Scientist: The starting design is a nanobody against a thioredoxin domain protein from Bacteroidota.

The target sequence is: MITEWKEAKELAEKENKQILIILTGSEWCAPCKKMDKKVIENPEFKKYAEENLIVFLIDLPGGGLVINSKVYQDYEKFKNKYESIALPSLILTENDGTKIRTLKGKMFRLENVMKQLEFE

The nanobody sequence is: QVQLVESGGGLAKPGGSLRLSCVATGTISSDSIMGWYRQAPGKDRELVAEIVRGRTPYYADSVKGRFTISRDDAKNAVYLQMSDLKSEDTAVYYCNILTIYRGPPGVILTNYWGQGTRVTVSS

The predicted pose of the binder on its target:
């Protein structure tokens, strides 16, 4: 997973892949932890992501969250840009960051996530 | 929603003291993060102090030992006691509260800012 946006875009263009933006709090956010176990760690998701996606990760820390920090500033910027409301959030974009969709429904349901990632 | 009102700014001499107050309207969770930021002319906004209930407050190195942050959850208030003021403390001071809602549709973080209160330290 990539934590620098510029690097994510460069790699997505090079590999001709879409970008999946993950807004999460893996150490403290209960629905985020459930998504990790049910979706992110699932072999079907991992295979699809390896073949088709560059994953850009914004993972807010559980303690010592400093609003001036880069990770929090990135979170606010991406949340606002892509109209995300709650953690966890999955956002699919073109390689240049153009929004395809912000995923809806329960992010801990594999079939719900995979349906929204697969391009028709 | 939540609105924040700062007060207590003004003019002080070097070595003097001021106490900033910030009162929030609306409901604020106990796990909310409260803080003070400041912005001097021509500079970026910087974190001064931050407090979470039940934890040791954070202070920027430039204010450590001189400033004290505190909160009063019954009044929805956060305070900044400023002592031994220096000219470099001159800035607009902003109250900030980050609220955390845990429920449907998930975990929501909401960042609230006050309008600012000016502090001027000059001889």
């Amino acid at each position: 997973m990539i934590t620098e946006w510029k690097e994510a875009k460069e790699l997505a263009e090079k590999e001709n892949k879409q970008i999946l933006i993950i807004l999460t709090g893996s150490e403290w956010c209960a629905p985020c932890k459930k998504m990790d176990k049910k979706v992110i760690e699932n072999p079907e998701f991992k295979k699809y992501a390896e073949e088709n996606l560059i994953v850009f990760l914004i993972d807010l820390p559980g303690g010592g969250l400093v609003i001036n920090s880069k990770v929090y500033q990135d979170y606010e910027k991406f949340k606002n840009k892509y109209e995300s409301i709650a953690l966890p959030s999955l956002i699919l974009t073109e390689n240049d960051g153009t929004k395809i969709r912000t995923l809806k429904g329960k992010m801990f349901r594999l079939e719900n996530v995979m349906k929204q990632l697969e391009f028709e | 929603q939540v609105q924040l009102v700062e007060s207590g700014g003004g003019l002080a001499k070097p070595g003097g003291s001021l106490r900033l107050s910030c009162v929030a309207t609306g409901t604020i969770s106990s796990d909310s993060i409260m803080g003070w930021y400041r912005q001097a002319p021509g500079k970026d906004r910087e974190l001064v102090a931050e407090i979470v209930r039940g934890r040791t407050p954070y202070y920027a190195d430039s204010v450590k030992g001189r400033f004290t942050i505190s909160r009063d959850d019954a009044k929805n208030a956060v305070y900044l006691q400023m002592s031994d003021l220096k000219s470099e403390d001159t800035a607009v001071y902003y109250c900030n509260i980050l609220t955390i809602y845990r429920g449907p549709p998930g975990v929501i973080l909401t960042n609230y800012w006050g309008q600012g209160t000016r502090v001027t330290v000059s001889s």

How does it sit on the target?

Colleague: Every structure and outcome here is a computed prediction, and none is a laboratory measurement. Numbering runs sequentially along each chain, without an antibody scheme.

In the binder's CDR3 loop, V107 rests against target W28, C29 and P31, and its backbone hydrogen-bonds to that of target L87. Binder I108 lies on target I85 and A86, and binder L109 on target Y75. Binder L98 meets target I67 and Y72, while CDR1's I33 covers target L65 and the framework's Y37 leans on target I67.

Scientist: What does V107→H do to the binder's contact with target W28, C29 and P31?

Colleague: The variant ranks far lower than the starting design, with no reliable placement on the target. A larger, polar ring probably fits this nonpolar patch poorly.

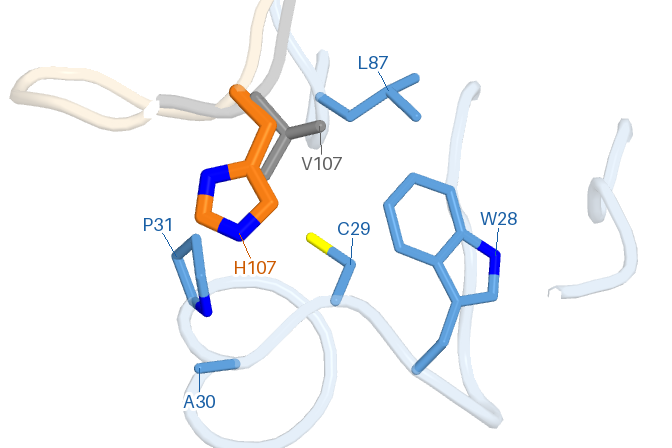
V107→H is shown by target W28, C29, A30, P31 and L87, with the old side chain gray, the new one orange and target residues blue. Only one of the repeated predictions is pictured each time, with dashes for its possible hydrogen bonds; the discussion ignores those that don't recur across predictions.

Scientist: And R55→H in CDR2, where arginine grazes target G63?

Colleague: It ranks about level, so the starting design stays. Histidine finds no lasting partner, though binder N111 now rests on target I67. The arginine's light contact seems to count for little.

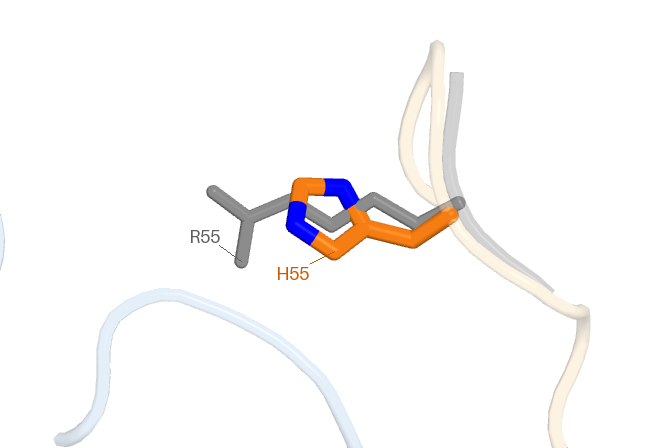
R55→H is shown with the old binder laid onto the new pose and no target residue near enough to draw.

Scientist: What about V107→I, on that same target W28 patch, with N111→L, where asparagine brushes target I67, Y72 and E76?

Colleague: The pair ranks far lower, and no trustworthy binding arrangement emerges. Isoleucine's extra carbon may crowd the patch, but the two mutations can't be judged separately.

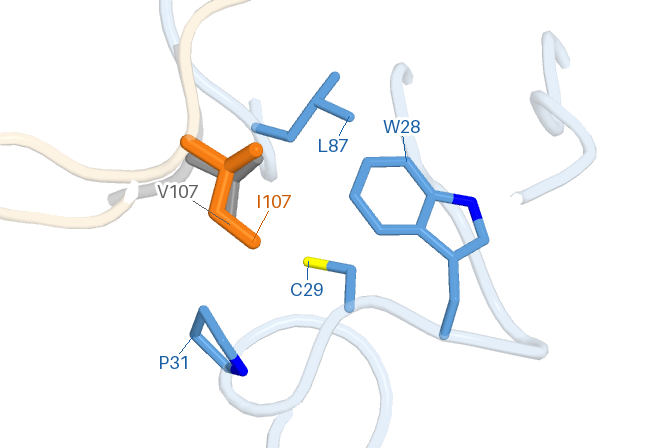
V107→I is shown with target W28, C29, P31 and L87.

Scientist: Binder I100 only skims target W28. How does I100→R fare?

Colleague: It ranks higher and becomes the current lead. Arginine lies against target W28 and hydrogen-bonds to the backbone of target G62. Binder P105 also gains contact with target A86, and binder L109 with target L87. Arginine plausibly suits this spot because its long stem can cover an aromatic ring while its tip reaches a backbone carbonyl.

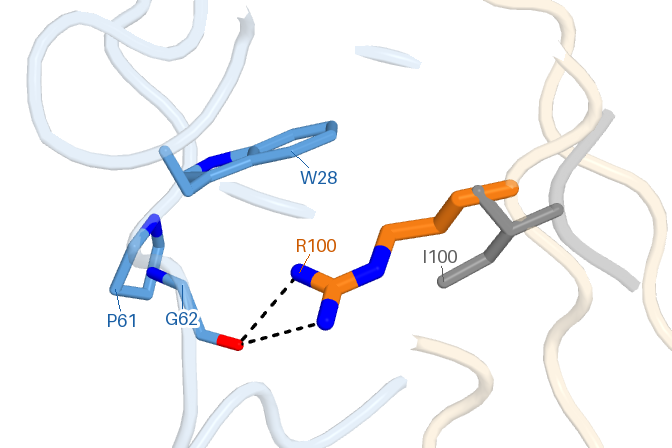
I100→R is shown with target W28, P61 and G62.

Scientist: Suppose R100→I reverses that, alongside G106→R, where glycine lightly meets target P31, A86 and L87?

Colleague: That ranks far lower than the current lead, and the binder has no dependable position. Losing the R100 contacts probably hurts, and a long side chain at 106 may disturb the loop as well.

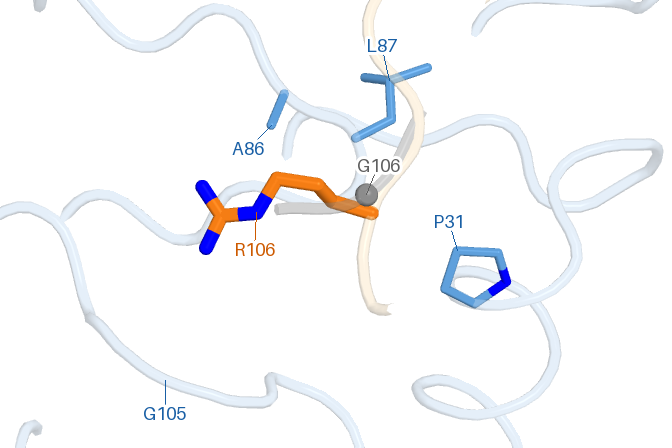
G106→R is shown with target P31, A86, L87 and G105.

Scientist: Binder Y58 has no consistent partner on the target. What comes of Y58→R?

Colleague: The ranking is essentially unchanged, so tyrosine stays. Arginine touches target G64 and hydrogen-bonds to its backbone. The cost of immobilizing a flexible side chain may cancel that gain.

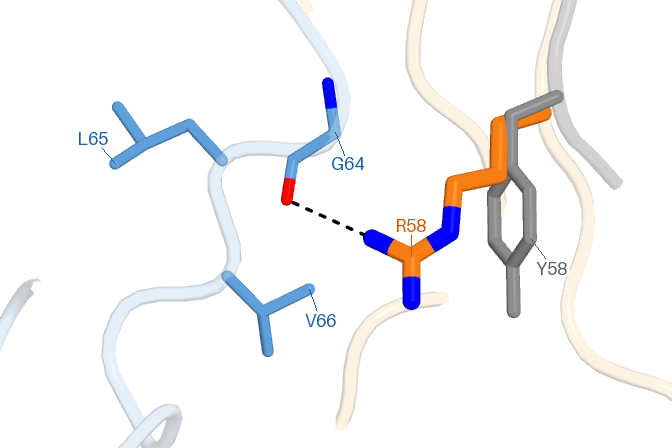
Y58→R is shown with target G64, L65 and V66.

Scientist: What about L98→I with P105→E? In the current lead, the leucine contacts target Y72 and the proline target A86.

Colleague: This variant ranks higher, and both mutations carry forward. Yet I98 only brushes target L65, and E105 only brushes target A86. These contacts don't explain the gain, and neither mutation can take sole credit.

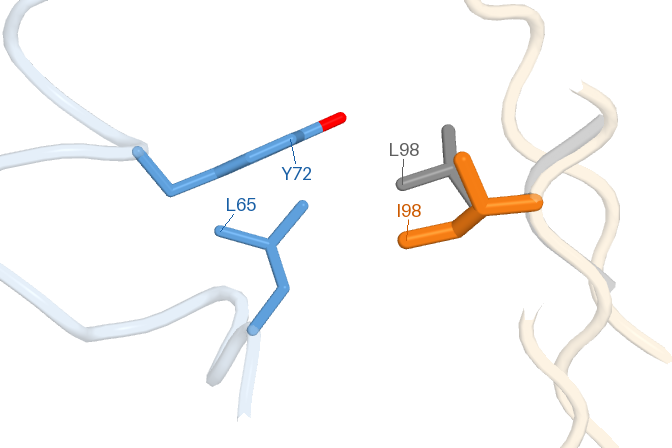
L98→I is shown with target L65 and Y72.

Scientist: Binder E50 lies against target G64 and hydrogen-bonds to the target backbone at G64 and L65, while binder T99 makes no regular contact. What happens with E50→I and T99→N?

Colleague: Together they rank higher, giving a new current lead. I50 sits on target V66, and N99 still has no stable partner. Binder V52 gains target G63, while binder I108 loses target I85. A nonpolar contact may serve better than hydrogen bonds that require partly burying a charge, though N99 could contribute through loop shape.

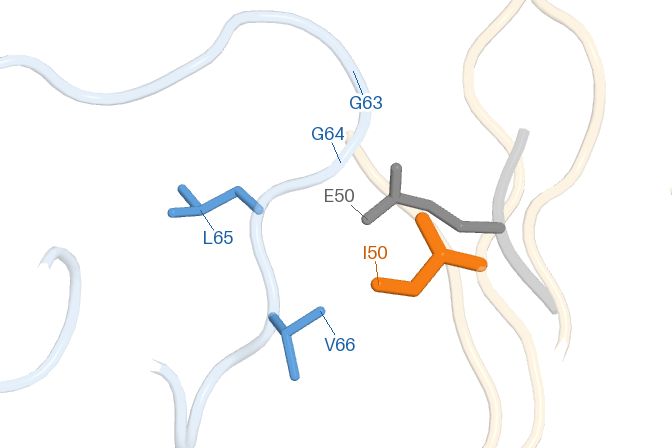
E50→I is shown with target G63, G64, L65 and V66.

Scientist: And R102→V, where arginine just reaches target W28, A30 and P31?

Colleague: It ranks neither higher nor lower to any real degree, and isn't kept. Valine makes no persistent contact, suggesting that this position is peripheral.

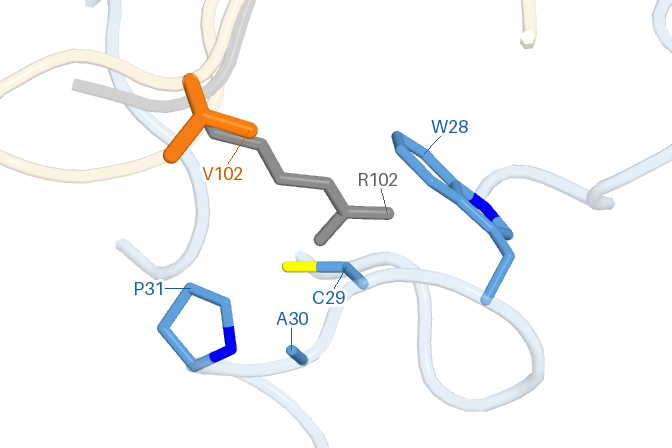
R102→V is shown with target W28, C29, A30 and P31.

Scientist: Take G106→W with I108→S. The glycine skirts target P31, A86 and L87, and the isoleucine rests on A86.

Colleague: The variant ranks lower. Tryptophan settles on target A86, but serine only grazes target I85, and binder L109 loses target Y75. New contacts from binder R102 to target W28 and binder E105 to target K106 don't compensate. Losing either glycine's flexibility or isoleucine's nonpolar surface could be responsible.

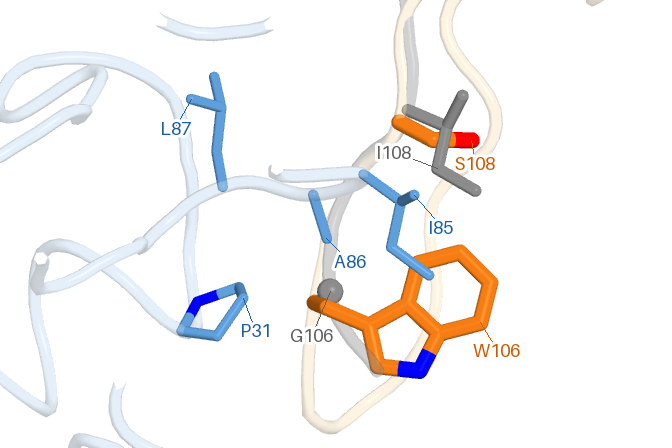
G106→W and I108→S are shown with target P31, I85, A86 and L87.

Scientist: What if that glycine changes by G106→A, together with V107→I at the target's W28, C29 and P31 patch?

Colleague: That ranks lower than the current lead. Both positions keep their contacts, including the backbone bond to target L87, and binder E105 gains a salt bridge to target K106. In CDR2, however, I50 trades target V66 for G64, while V52 and R55 lose their hold on target G63 and G62. Added bulk in CDR3 may be nudging CDR2 out of place.

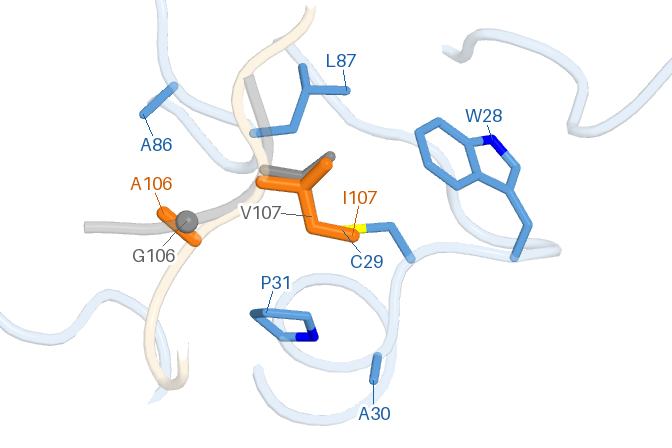
G106→A and V107→I are shown with target W28, C29, A30, P31, A86 and L87.

Scientist: Binder L109 now nestles among target W28, Y75 and L87. How does L109→F do?

Colleague: It ranks far lower, without a convincing bound structure. Phenylalanine is also nonpolar, so the likely trouble is the size and shape of its rigid ring.

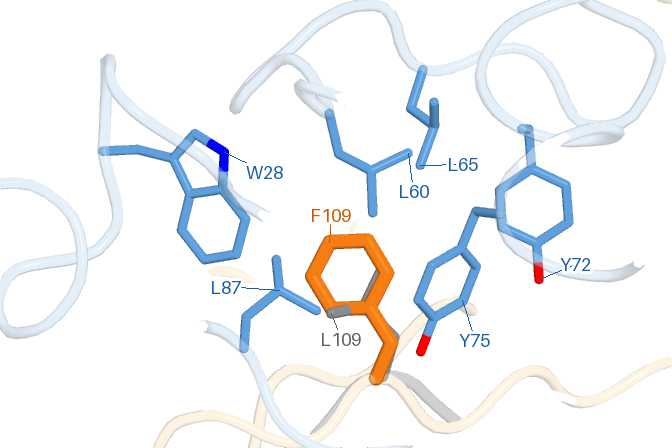
L109→F is shown with target W28, L60, L65, Y72, Y75 and L87.

Scientist: In the current lead, R55 lies on target G62 and G63, and N111 hydrogen-bonds to target Y72. What of R55→Q with N111→L?

Colleague: The ranking holds about steady, and neither is adopted. Glutamine skims target G63, and leucine rests on target I67. Either the old contacts are dispensable or the new one offsets their loss.

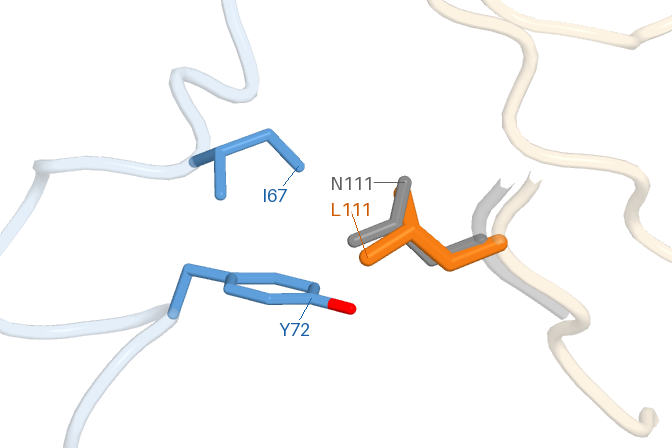
N111→L is shown with target I67 and Y72.

Scientist: And N111→R at that same asparagine, paired with V52→A, where valine covers target G63?

Colleague: This one ranks far lower. Arginine meets target Y72 and forms a salt bridge with target E76, while alanine hardly reaches target G64. The whole binder shifts: its I33 moves from target L65 to I67, and its L47 and I50 leave target V66 for N68 and L65, respectively. The salt bridge apparently can't repay the disrupted fit, whichever mutation causes the shift.

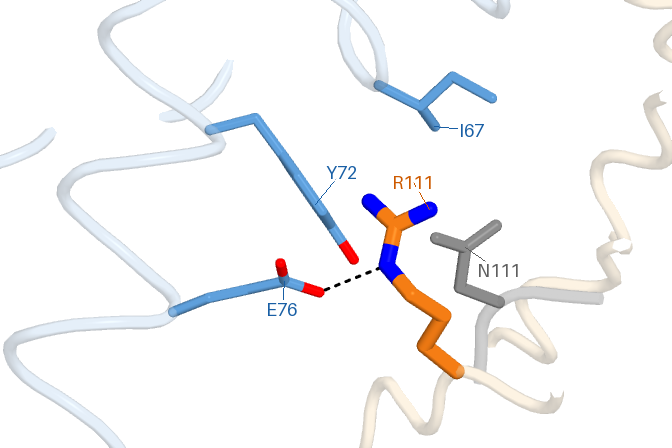
N111→R is shown with target I67, Y72 and E76.

Scientist: Binder I33 sits against target L65. What does I33→V do?

Colleague: It ranks higher and joins the current lead. Valine still sits against target L65, so the contacts don't reveal why. Perhaps being one carbon smaller lets the target loop settle more comfortably.

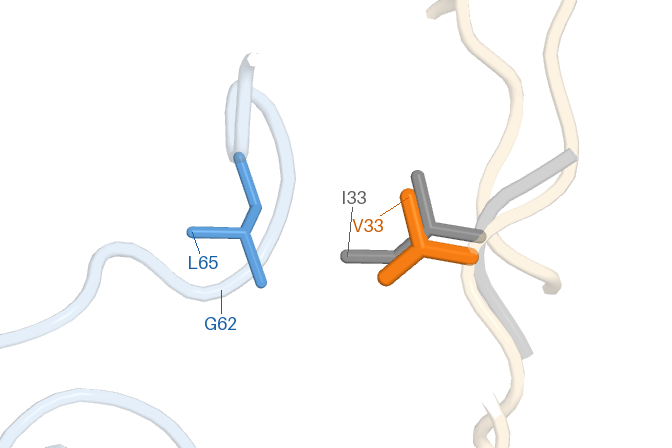
I33→V is shown with target G62 and L65.

Scientist: How about R102→G with L109→V? The arginine now grazes target A30, and the leucine contacts target Y75 and L87.

Colleague: The combination ranks lower. Glycine has no lasting contact, while valine keeps both partners. Binder I50 slips from target V66 to G64, although binder E105 pairs with target K106 and binder N111 meets target I67. Valine may fill the space less well, or glycine may loosen the loop.

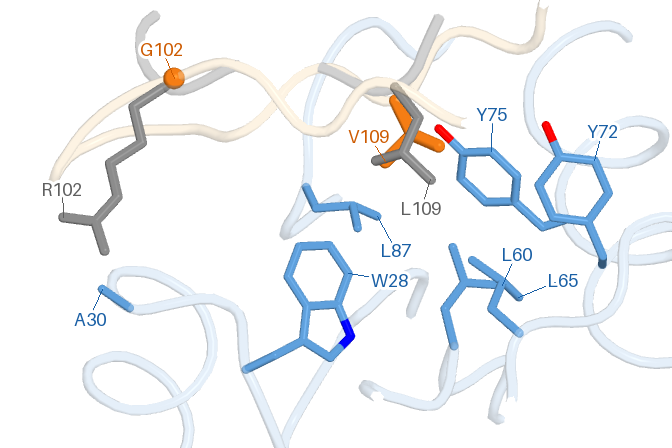
R102→G and L109→V are shown with target W28, A30, L60, L65, Y72, Y75 and L87.

Scientist: Binder I98 now lies against target L65 and I67. What follows from I98→G?

Colleague: The result is a far lower ranking. Glycine holds neither contact, and binder L109 loses target L87, though binder N111 gains a hydrogen bond to target Y72. Removing the side chain probably leaves a gap and makes CDR3 floppier.

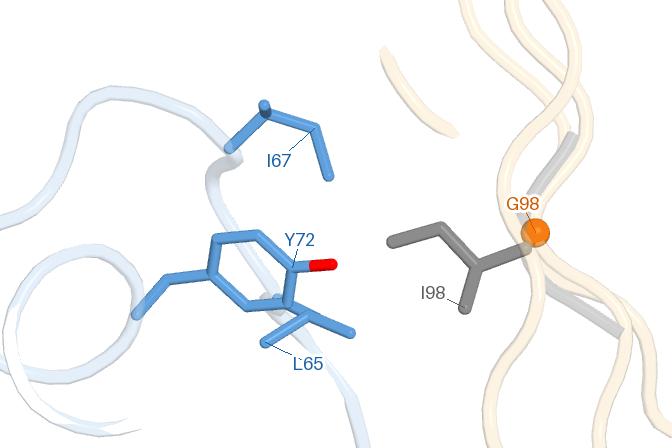
I98→G is shown with target L65, I67 and Y72.

Scientist: And G106→Q with N111→I? The glycine lightly touches target P31, A86 and L87, and the asparagine is in similarly faint contact with target I67 and Y72.

Colleague: They rank far lower. Glutamine rests on target A86 and isoleucine on target Y72, while binder R55 gains target G63 and binder R102 gains target W28. But binder V33 loses target L65, and binder L109 loses target L87. The added contacts seem to come at the expense of more valuable nonpolar ones.

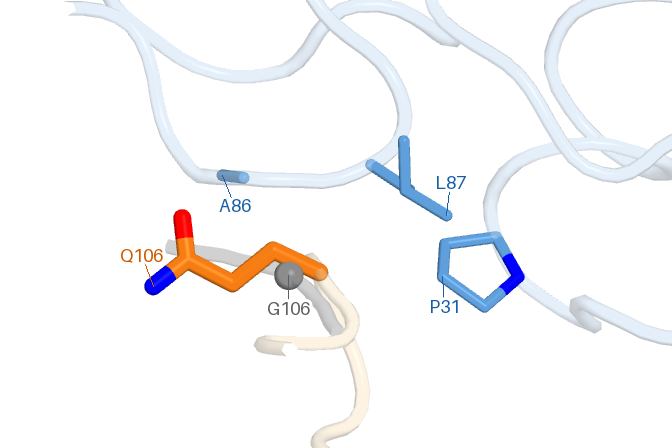
G106→Q is shown with target P31, A86 and L87.

Scientist: Which design comes out best overall?

Colleague: The one carrying I33→V, E50→I, L98→I, T99→N, I100→R and P105→E. It ranks far higher than the start, and its interface is predicted with confidence.

Its sequence is: QVQLVESGGGLAKPGGSLRLSCVATGTISSDSVMGWYRQAPGKDRELVAIIVRGRTPYYADSVKGRFTISRDDAKNAVYLQMSDLKSEDTAVYYCNIINRYRGPEGVILTNYWGQGTRVTVSS

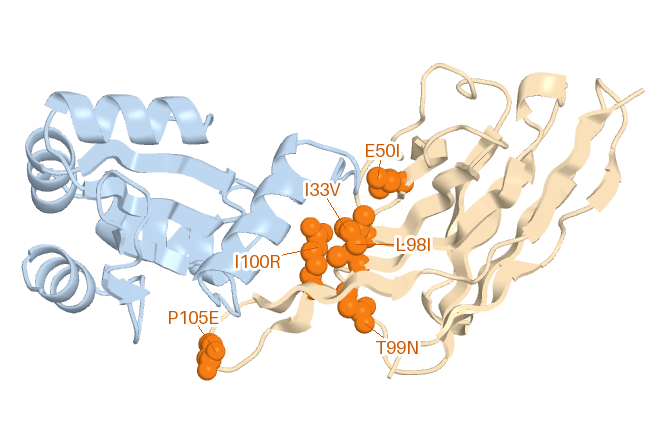
The whole final complex is shown with the target pale blue, the binder pale orange and side chains that differ from the start as orange spheres.

Scientist: So what does this target want from a binder?

Colleague: The predictions favor closely fitted nonpolar side chains in two areas. In the first, binder V107 covers target W28, C29 and P31 and bonds to the backbone of target L87. Binder I108 covers target I85 and A86, and binder L109 fits against target Y75 and L87. Arginine is favored at binder position 100, where it spans target W28 and the G62 backbone.

The second area is the target loop from G62 to N68. It favors valine at binder position 33 against target L65, and an aliphatic side chain at 98 against target L65 and I67. Binder L47 and I50 cover target V66, although I50's benefit is seen only alongside N99. Binder V52 and R55 meet target G63 and G62. Binder Y37, N96 and W113 surround target I67, and binder R45 hydrogen-bonds to target N68.

The predictions disfavor histidine at binder position 107, phenylalanine at 109 and glycine at 98. Every variant replacing binder G106, V107 or L109 ranks lower, though G106 never changes alone. Extra hydrogen bonds and salt bridges at the rim offer no dependable gain in predicted binding, so avoid pursuing them at the cost of the central nonpolar fit.